The starting design is a 93-residue minibinder that lays its first two helices against a loop-rich surface of a twin-arginine translocation signal domain-containing protein from Pseudonocardiaceae. All structures and binding effects described here are computed, not measured.

Target sequence: MNRSVNRRRFLAGLAVAGGSALIRPAGFAAAQPTQAGSWNAPVSRNGWPVVPPGAVRRRRIEGSMADVELLDGDATDLLVHVARRFHYEVRPLTPGDVTGYRADRGGVTPLESDYLSGTAIALHPQHYPLGVSGGFLPAEVAVIRDILAECGGAVRWGGDDPRTPKESHFALDSPPRDPVVGRAAGMVRAWRTAPGQGAGTSPDPFDAARRGRACALESRQRHSR

Starting design: GMSLEEFLEQIDEQLERFIKKLIKKGLKKAAEKFLAERYKEAVERVLEEARNPKQAEKLKKIYKKFKDKMDPKVKKKLKKLKKAFKKKFKDLD

Backbone model:
């Protein structure tokens, strides 16, 4: 039986009451949150279609020698922007530090299913493995929060996952029909073509207004399960 | 922002706490890679700031602390810096 795995909504289905084998949850049955098998749903947890390799493109992360395969279009433009800011403002990225699209459905958690749609990027995944948190300095977390706020809520940090944090992980947080991703990607494309508005001209992430927006988004993202 | 001294102190604190978490999870290889790269980044930051001679004492401290853990690329850069500032770094070894 193919279950559509939704981020928190899919996993927060009706619990089967213990000791009552005659009661079955009405059509709210959640996907099992700890299954380690193959990902069989047609969409990743963030609501994007699982895609074959032909749908992804390799894109260089400008300013570094690293590249990544991501879903062509808004996902690539937005997540490469995240990686560029990370490279300049958090930790440098070199070849081997960045992964994206994954064709193999085996052994993925719901968080990691977003790699199957080409809508997630992992930065230093060997340093920030699944299930461990606290690997970034406080100032680095502040920059990460600023990057997320700049993306208008279109991107979620895997460090915020309540069950299986993965601090290397950044993924689109709205499905394709929600205009939030398209608007964020459009802003990034506009900055790339405007003089003095590339990733190499980063605003101050510690500015009070930016900190306020970053804190507001953090509160929403950490509490919206 | 963060001063070089604050960065160096946070690296030590972070490395201890996070490395313990990785080892506790059976991820010794990830802990070793993390350690090597974060020490490399600390030395690179000092090297970037070493245009100022008053940074010589911090470079000595970094070199002593991280000497056995530096990767060859960082050691090569530090050797070039030592050569360029020979009088100010003669006690580095």
């Amino acid at each position: 039986m193919n279950r559509s795995v939704n981020r928190r909504r899919f996993l927060a289905g009706l619990a089967v009451a213990g000791g009552s084998a005659l009661i079955r949850p009405a059509g709210f049955a959640a996907a099992q949150p700890t299954q380690a098998g193959s990902w069989n749903a047609p969409v990743s947890r963030n609501g994007w279609p699982v895609v074959p390799p032909g749908a992804v493109r390799r894109r260089r992360i400008e300013g570094s020698m690293a590249d990544v395969e991501l879903l062509d279009g808004d996902a690539t433009d937005l997540l490469v922007h995240v990686a560029r800011r990370f490279h300049y403002e958090v930790r440098p990225l070199t070849p081997g530090d960045v992964t994206g699209y994954r064709a193999d459905r085996g052994g993925v958690t719901p968080l990691e299913s977003d790699y199957l749609s080409g809508t997630a990027i992992a930065l230093h995944p060997q340093h920030y493995p699944l299930g461990v948190s606290g690997g970034f300095l406080p100032a680095e977390v502040a920059v990460i929060r600023d990057i997320l706020a700049e993306c208008g809520g279109a991107v979620r940090w895997g460090g915020d996952d309540p069950r299986t944090p993965k601090e290397s992980h950044f993924a689109l947080d709205s499905p394709p029909r929600d205009p939030v991703v398209g608007r964020a990607a459009g802003m990034v494309r506009a900055w790339r073509t405007a003089p003095g508005q590339g990733a190499g001209t980063s605003p101050d992430p510690f500015d009070a207004a930016r900190r306020g927006r970053a804190c507001a988004l953090e509160s929403r993202q950490r509490h919206s399960r | 922002g963060m001063s070089l001294e604050e960065f160096l102190e946070q690296i030590d604190e972070q490395l201890e706490r996070f490395i313990k978490k990785l080892i506790k999870k059976g991820l010794k290889k990830a802990a070793e890679k993390f350690l090597a790269e974060r020490y490399k980044e600390a030395v690179e930051r000092v090297l970037e700031e070493a245009r100022n001679p008053k940074q010589a004492e911090k470079l000595k401290k970094i070199y002593k602390k991280f000497k056995d853990k530096m990767d060859p690329k960082v050691k090569k850069k530090l050797k070039k810096l030592k050569k360029a500032f020979k009088k100010k770094f003669k006690d580095l070894d």

On binder helix 1, Phe7, Gln10 and Gln14 gather around target Leu137, while binder Phe18 lies across target Tyr128 and Val132 through Gly135. On helix 2, Phe34 rests against target His127 and Tyr128, and binder Arg38 and Glu41 form salt bridges with target Glu140 and Arg91, respectively. Each round mutates the best design so far, called the parent sequence.

Round 1 places p.Leu22Ile/p.Arg38Leu in the binder, and the prediction is a far poorer binder than the parent sequence. No reliable pose emerges. Binder Leu22 normally touches target Pro129 and Val132, and isoleucine branches closer to the backbone, which may spoil that fit. Leucine at 38 cannot keep the salt bridge to target Glu140.

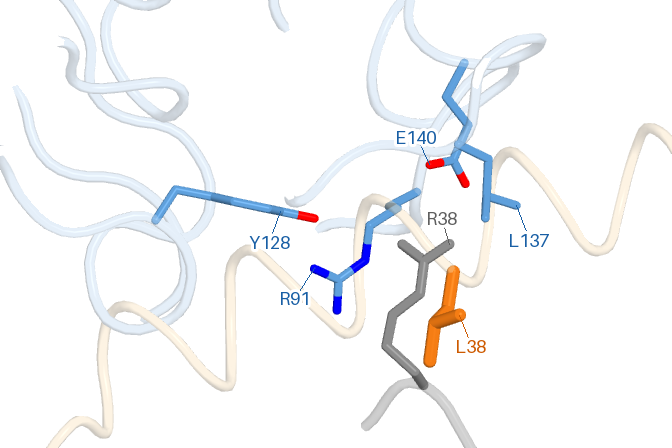
Mutation p.Arg38Leu, overlaid on the parent pose near target Arg91, Tyr128, Leu137 and Glu140, with the old side chain gray, the new one orange and target residues blue. Each close-up shows one of several predicted models, with close polar atoms joined by dashes; the description keeps to bonds found in a majority of the models.

Round 2 evaluates p.Leu22Ile/p.Glu37Leu. This binder is predicted to bind much more weakly than the parent sequence, again without a dependable pose. Binder Glu37 lies against target His127, where leucine would remove a polar neighbor. The shared isoleucine is a suspect in both rounds, but neither isolates it.

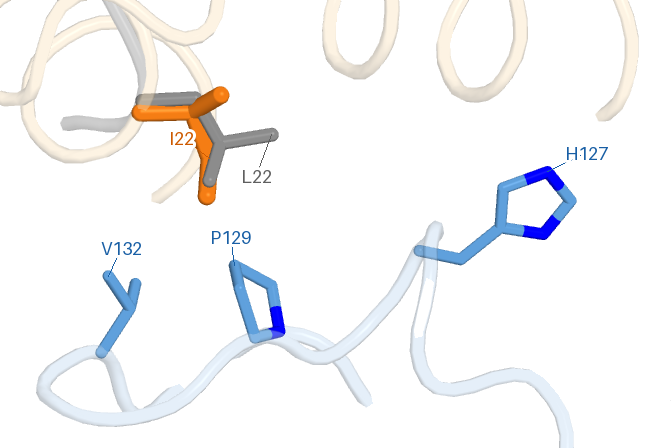
Mutation p.Leu22Ile with target His127, Pro129 and Val132.

With p.Phe18Thr/p.Glu41Gln in round 3, predicted binding drops sharply and the placement becomes uncertain. Threonine is probably too short to cover the target loop as the binder's Phe18 ring does. Glutamine keeps the size of binder Glu41 but lacks the charge that pairs with target Arg91.

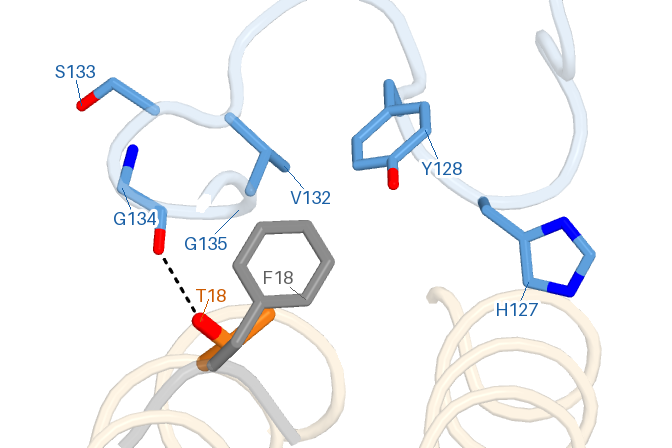
Mutation p.Phe18Thr with target Tyr128 and Val132 through Gly135.

Round 4 introduces p.Gln14Leu/p.Ile23Asp/p.Phe34Gln, giving what is expected to be a far poorer binder. Without a trustworthy pose, leucine's fit beside target Leu137 cannot be judged. Glutamine at 34 removes the ring that meets target His127 and Tyr128. Binder Ile23 makes no lasting target contact, but aspartate there could destabilize helix 1.

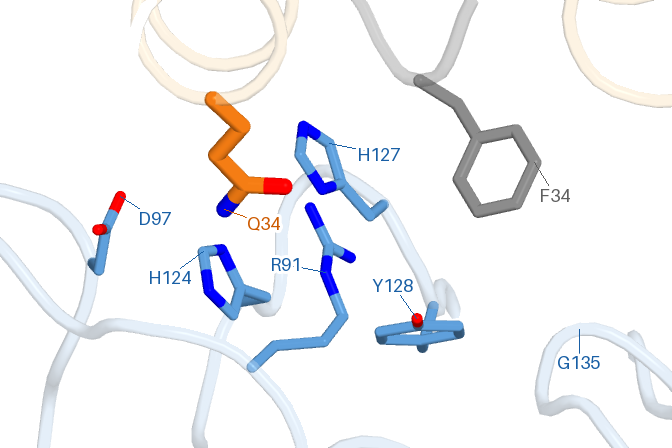
Mutation p.Phe34Gln, overlaid on the parent pose near target His127, Tyr128 and Gly135.

Round 5 tests p.Gln10Met/p.Phe18Asn/p.Leu22Ile, which is predicted to bind far more weakly and finds no clear pose. Methionine could plausibly suit target Leu137. However, the other two mutations alter both binder residues that flank target Val132, and small, polar asparagine offers it little hydrophobic surface.

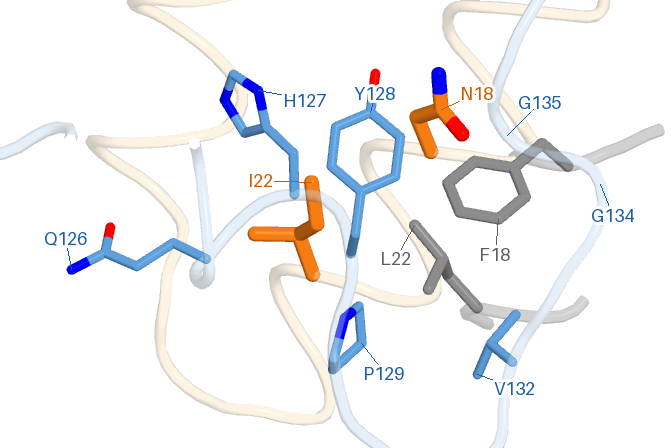
Mutations p.Phe18Asn/p.Leu22Ile, overlaid on the parent pose near target Tyr128, Pro129 and Val132.

For p.Phe7Glu/p.Phe34Gln/p.Arg38Val in round 6, computed binding falls steeply. The binder gives up its rings against target Leu137 and Tyr128, along with the charge that meets target Glu140. Any of these losses could explain why it no longer docks convincingly.

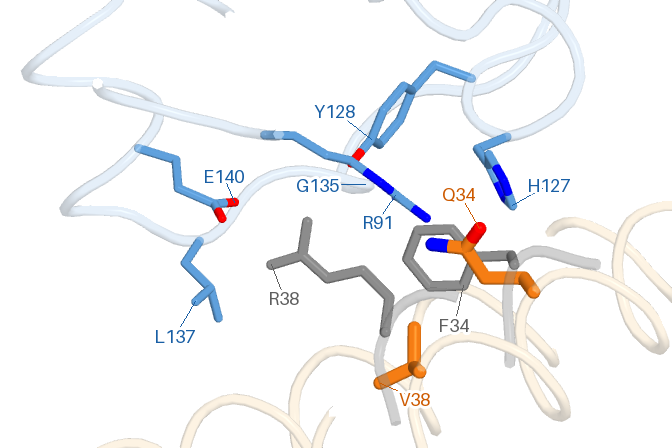
Mutations p.Phe34Gln/p.Arg38Val with target Arg91, His127, Tyr128 and Glu140.

Round 7 puts p.Ala30Leu/p.Glu41Ala in the binder, and the model suggests a much poorer binder with no settled pose. Binder Ala30 only grazes target Gln126, so leucine adds bulk at the rim. Alanine at 41 removes the salt bridge to target Arg91 and most of the side chain that touches target Pro92.

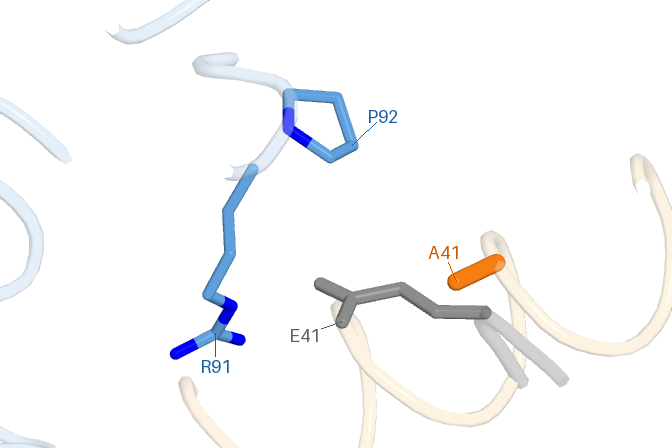
Mutation p.Glu41Ala, overlaid on the parent pose near target Arg91 and Pro92.

Round 8 evaluates p.Gln14Leu/p.Val74Ser. This binder is predicted to bind more strongly and becomes the parent sequence. Where glutamine touched only target Leu137, binder Leu14 reaches target Gly135, Phe136 and Leu137 in a shifted pose. Position 74, on helix 4, has no persistent target contact either way. Broader hydrophobic packing is the likelier explanation, although the mutations are not separated. Evidently, Leu14 alone does not account for round 4.

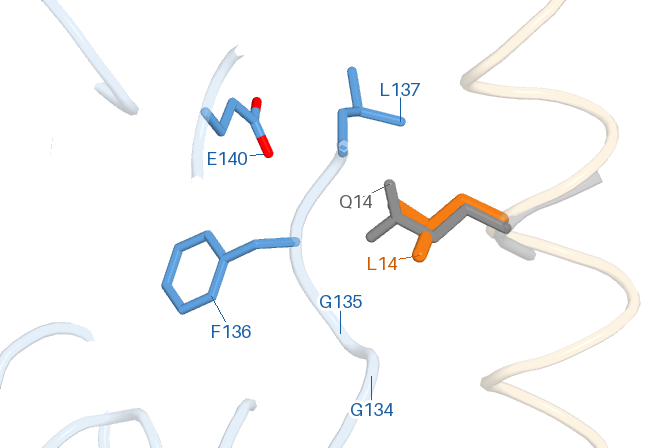
Mutation p.Gln14Leu with target Gly135, Phe136 and Leu137.

With p.Gln10Met/p.Arg38Ile in round 9, predicted binding goes far down and the pose is unresolved. In the new parent, binder Gln10 touches target Leu137 and Pro138, and binder Arg38 adds a hydrogen bond to target Tyr128. Isoleucine can supply neither that bond nor the salt bridge. Arginine's polar contacts may therefore outweigh the cost of sitting near the like charge of target Arg91.

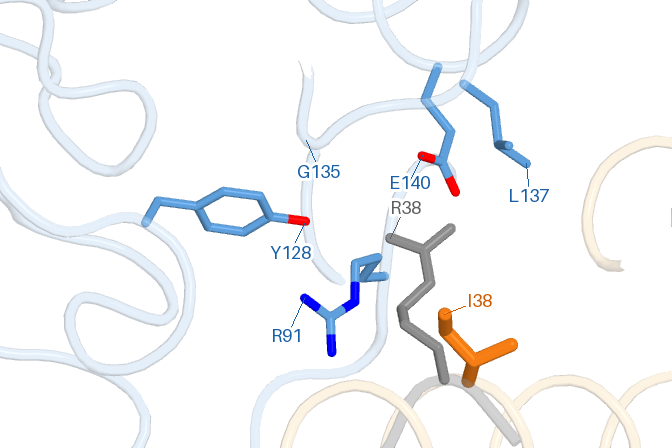
Mutation p.Arg38Ile, overlaid on the parent pose near target Arg91, Tyr128 and Glu140.

Round 10 introduces p.Gly1Ser/p.Met2Val/p.Ala30Leu, predicted to be a poorer binder than the parent sequence. Position 1 brushes target Phe206 as before, while the shorter valine at 2 loses most of methionine's contact with target Ala139. Yet binder Leu30 now rests on target Gln126 and His127, and binder Arg38 gains a hydrogen bond to the backbone of target Gly135. These mixed changes do not clearly explain the decline.

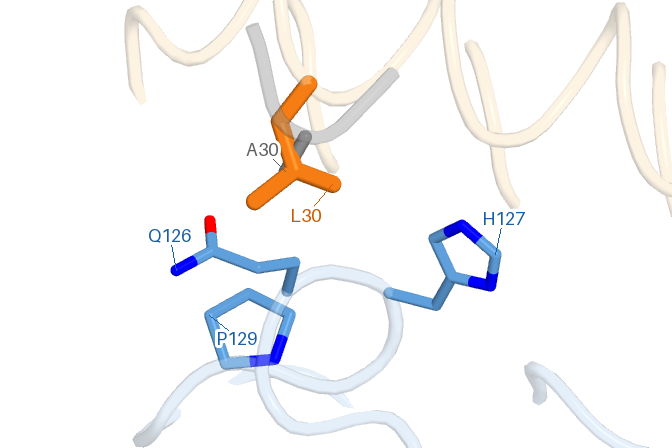
Mutation p.Ala30Leu with target Gln126, His127 and Pro129.

Round 11 tests p.Phe18Asn/p.Glu41Phe, which is expected to bind far more weakly and yields no credible pose. Asparagine again shrinks the binder's cover over the target loop, while phenylalanine at 41 leaves target Arg91 without its acidic partner.

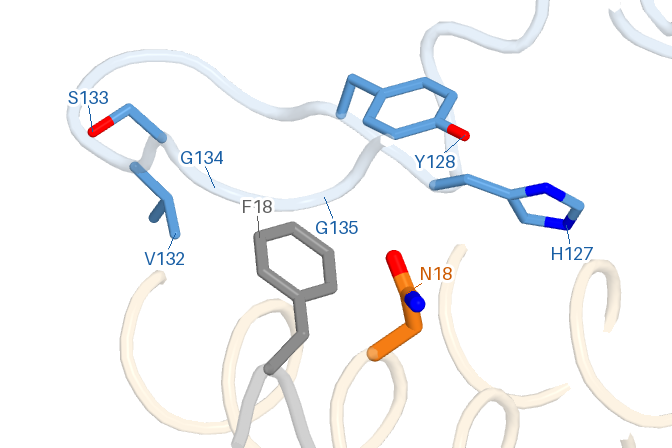
Mutation p.Phe18Asn, overlaid on the parent pose near target Tyr128 and Val132 through Gly135.

For p.Phe18Leu/p.Leu22Asp in round 12, modelled binding drops markedly. The binder adopts a different pose, in which its Leu18 merely skims target Leu137 and its Asp22 holds no regular contact. A charge facing nonpolar target Pro129 and Val132 is probably costly, so leucine at 18 cannot be judged alone.

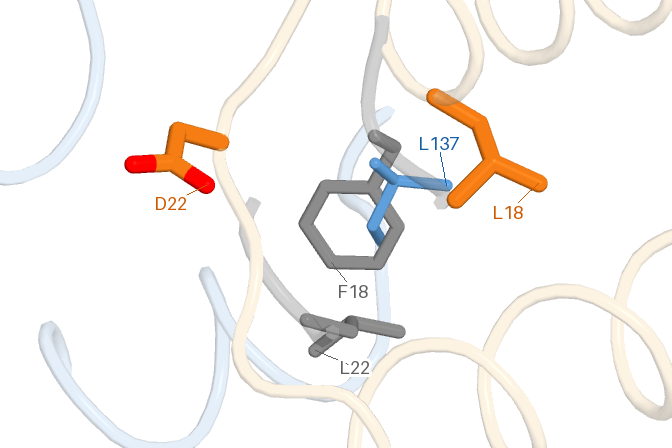
Mutations p.Phe18Leu/p.Leu22Asp with target Leu137, the old binder overlaid on the new pose.

Round 13 places p.Phe18Ala/p.Lys21Met/p.Phe34Asn in the binder, giving a far poorer predicted binder with no reliable placement. Both rings that contact target Tyr128 disappear, and methionine cannot make the side-chain hydrogen bond that binder Lys21 offers the backbone of target Ser133.

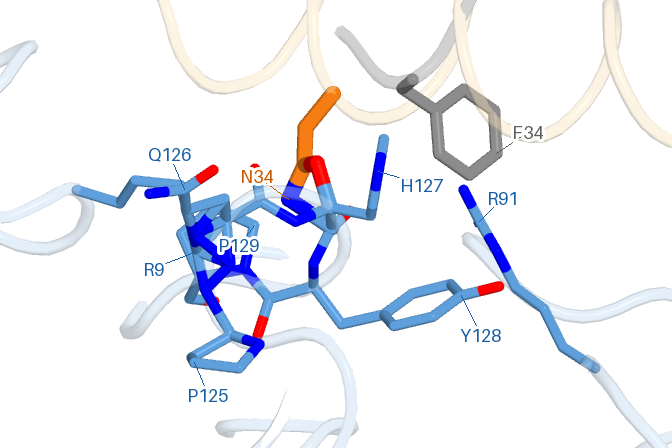
Mutation p.Phe34Asn with target Gln126, His127, Tyr128 and Pro129.

Round 14 evaluates p.Arg17Asn/p.Phe18Met/p.Ala30Gly. This binder is predicted to bind about as strongly as the parent sequence, which is retained. In a shifted pose, binder Met18 keeps target Val132, Gly134 and Gly135 but loses Tyr128 and Ser133, while binder Lys25 gains contact with target Gly131. Asparagine at 17 gives up a faint touch on target Gly134, and position 30 still grazes target Gln126. A long, flexible hydrophobic side chain can apparently replace the ring in this setting.

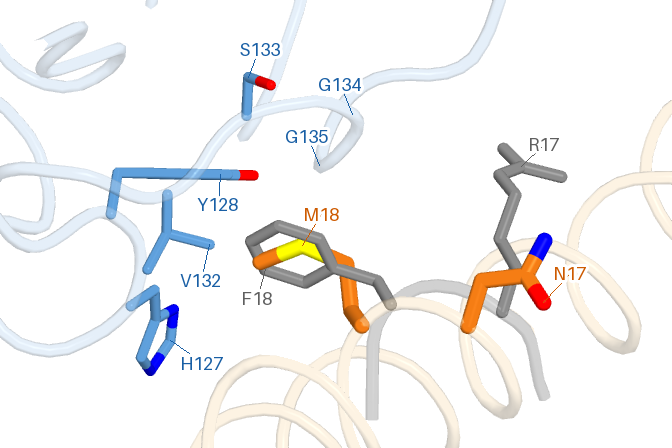
Mutations p.Arg17Asn/p.Phe18Met with target Tyr128 and Val132 through Gly135.

With p.Phe7Tyr/p.Glu9Asp/p.Lys77Glu in round 15, predicted binding goes up, and all three mutations are kept. Binder Tyr7 preserves the ring against target Leu137, while positions 9 and 77 have no lasting target contact before or after. Elsewhere, binder Phe34 gains contact with target Gly135, and binder Arg38 hydrogen-bonds to its backbone. That bond also appears in round 10, so it cannot guarantee improvement, and the contacts do not identify the responsible mutation.

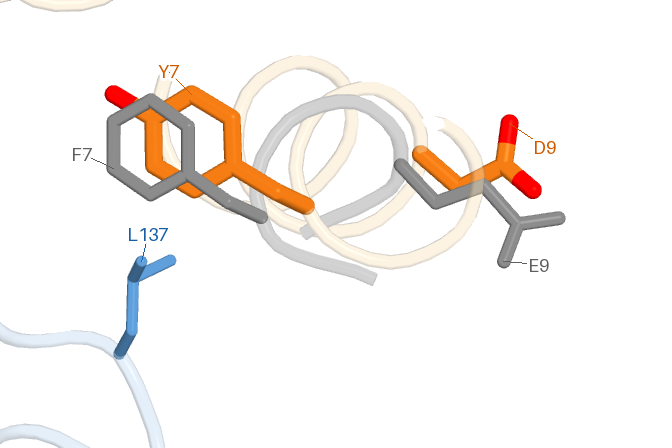
Mutations p.Phe7Tyr/p.Glu9Asp with target Leu137.

The best design overall carries p.Phe7Tyr/p.Glu9Asp/p.Gln14Leu/p.Val74Ser/p.Lys77Glu. It has a confidently modelled interface and is predicted to bind far better than the starting design.

Final design: GMSLEEYLDQIDELLERFIKKLIKKGLKKAAEKFLAERYKEAVERVLEEARNPKQAEKLKKIYKKFKDKMDPKSKKELKKLKKAFKKKFKDLD

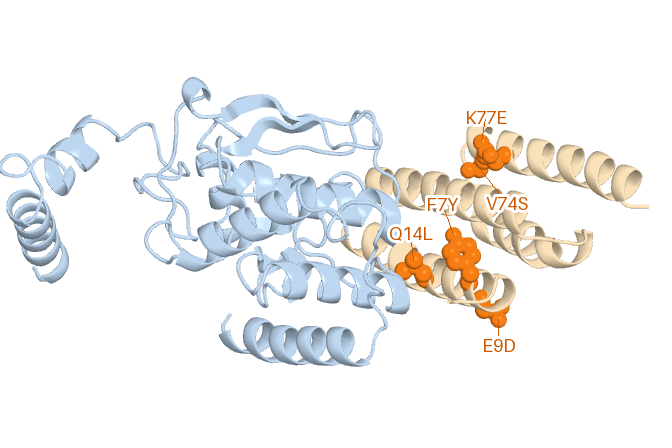
The final complex, with the target pale blue, the binder pale orange and side chains that differ from the start as orange spheres.

For this target, the predictions favor hydrophobic cover along the stretch from Tyr128 to Leu137. In the binder, that means an aromatic ring at 7, leucine at 14 and 22, phenylalanine or possibly methionine at 18, and phenylalanine at 34. Binder Arg17, Lys21 and Lys25 hydrogen-bond to the exposed backbone of this target loop, although Arg17 appears replaceable. The predictions also favor keeping binder Arg38 opposite target Glu140 and binder Glu41 opposite target Arg91. They disfavor small or polar residues at 18 and 34, isoleucine or aspartate at 22, and loss of charge at 38 or 41. Because every round combines mutations, each of these preferences remains an inference.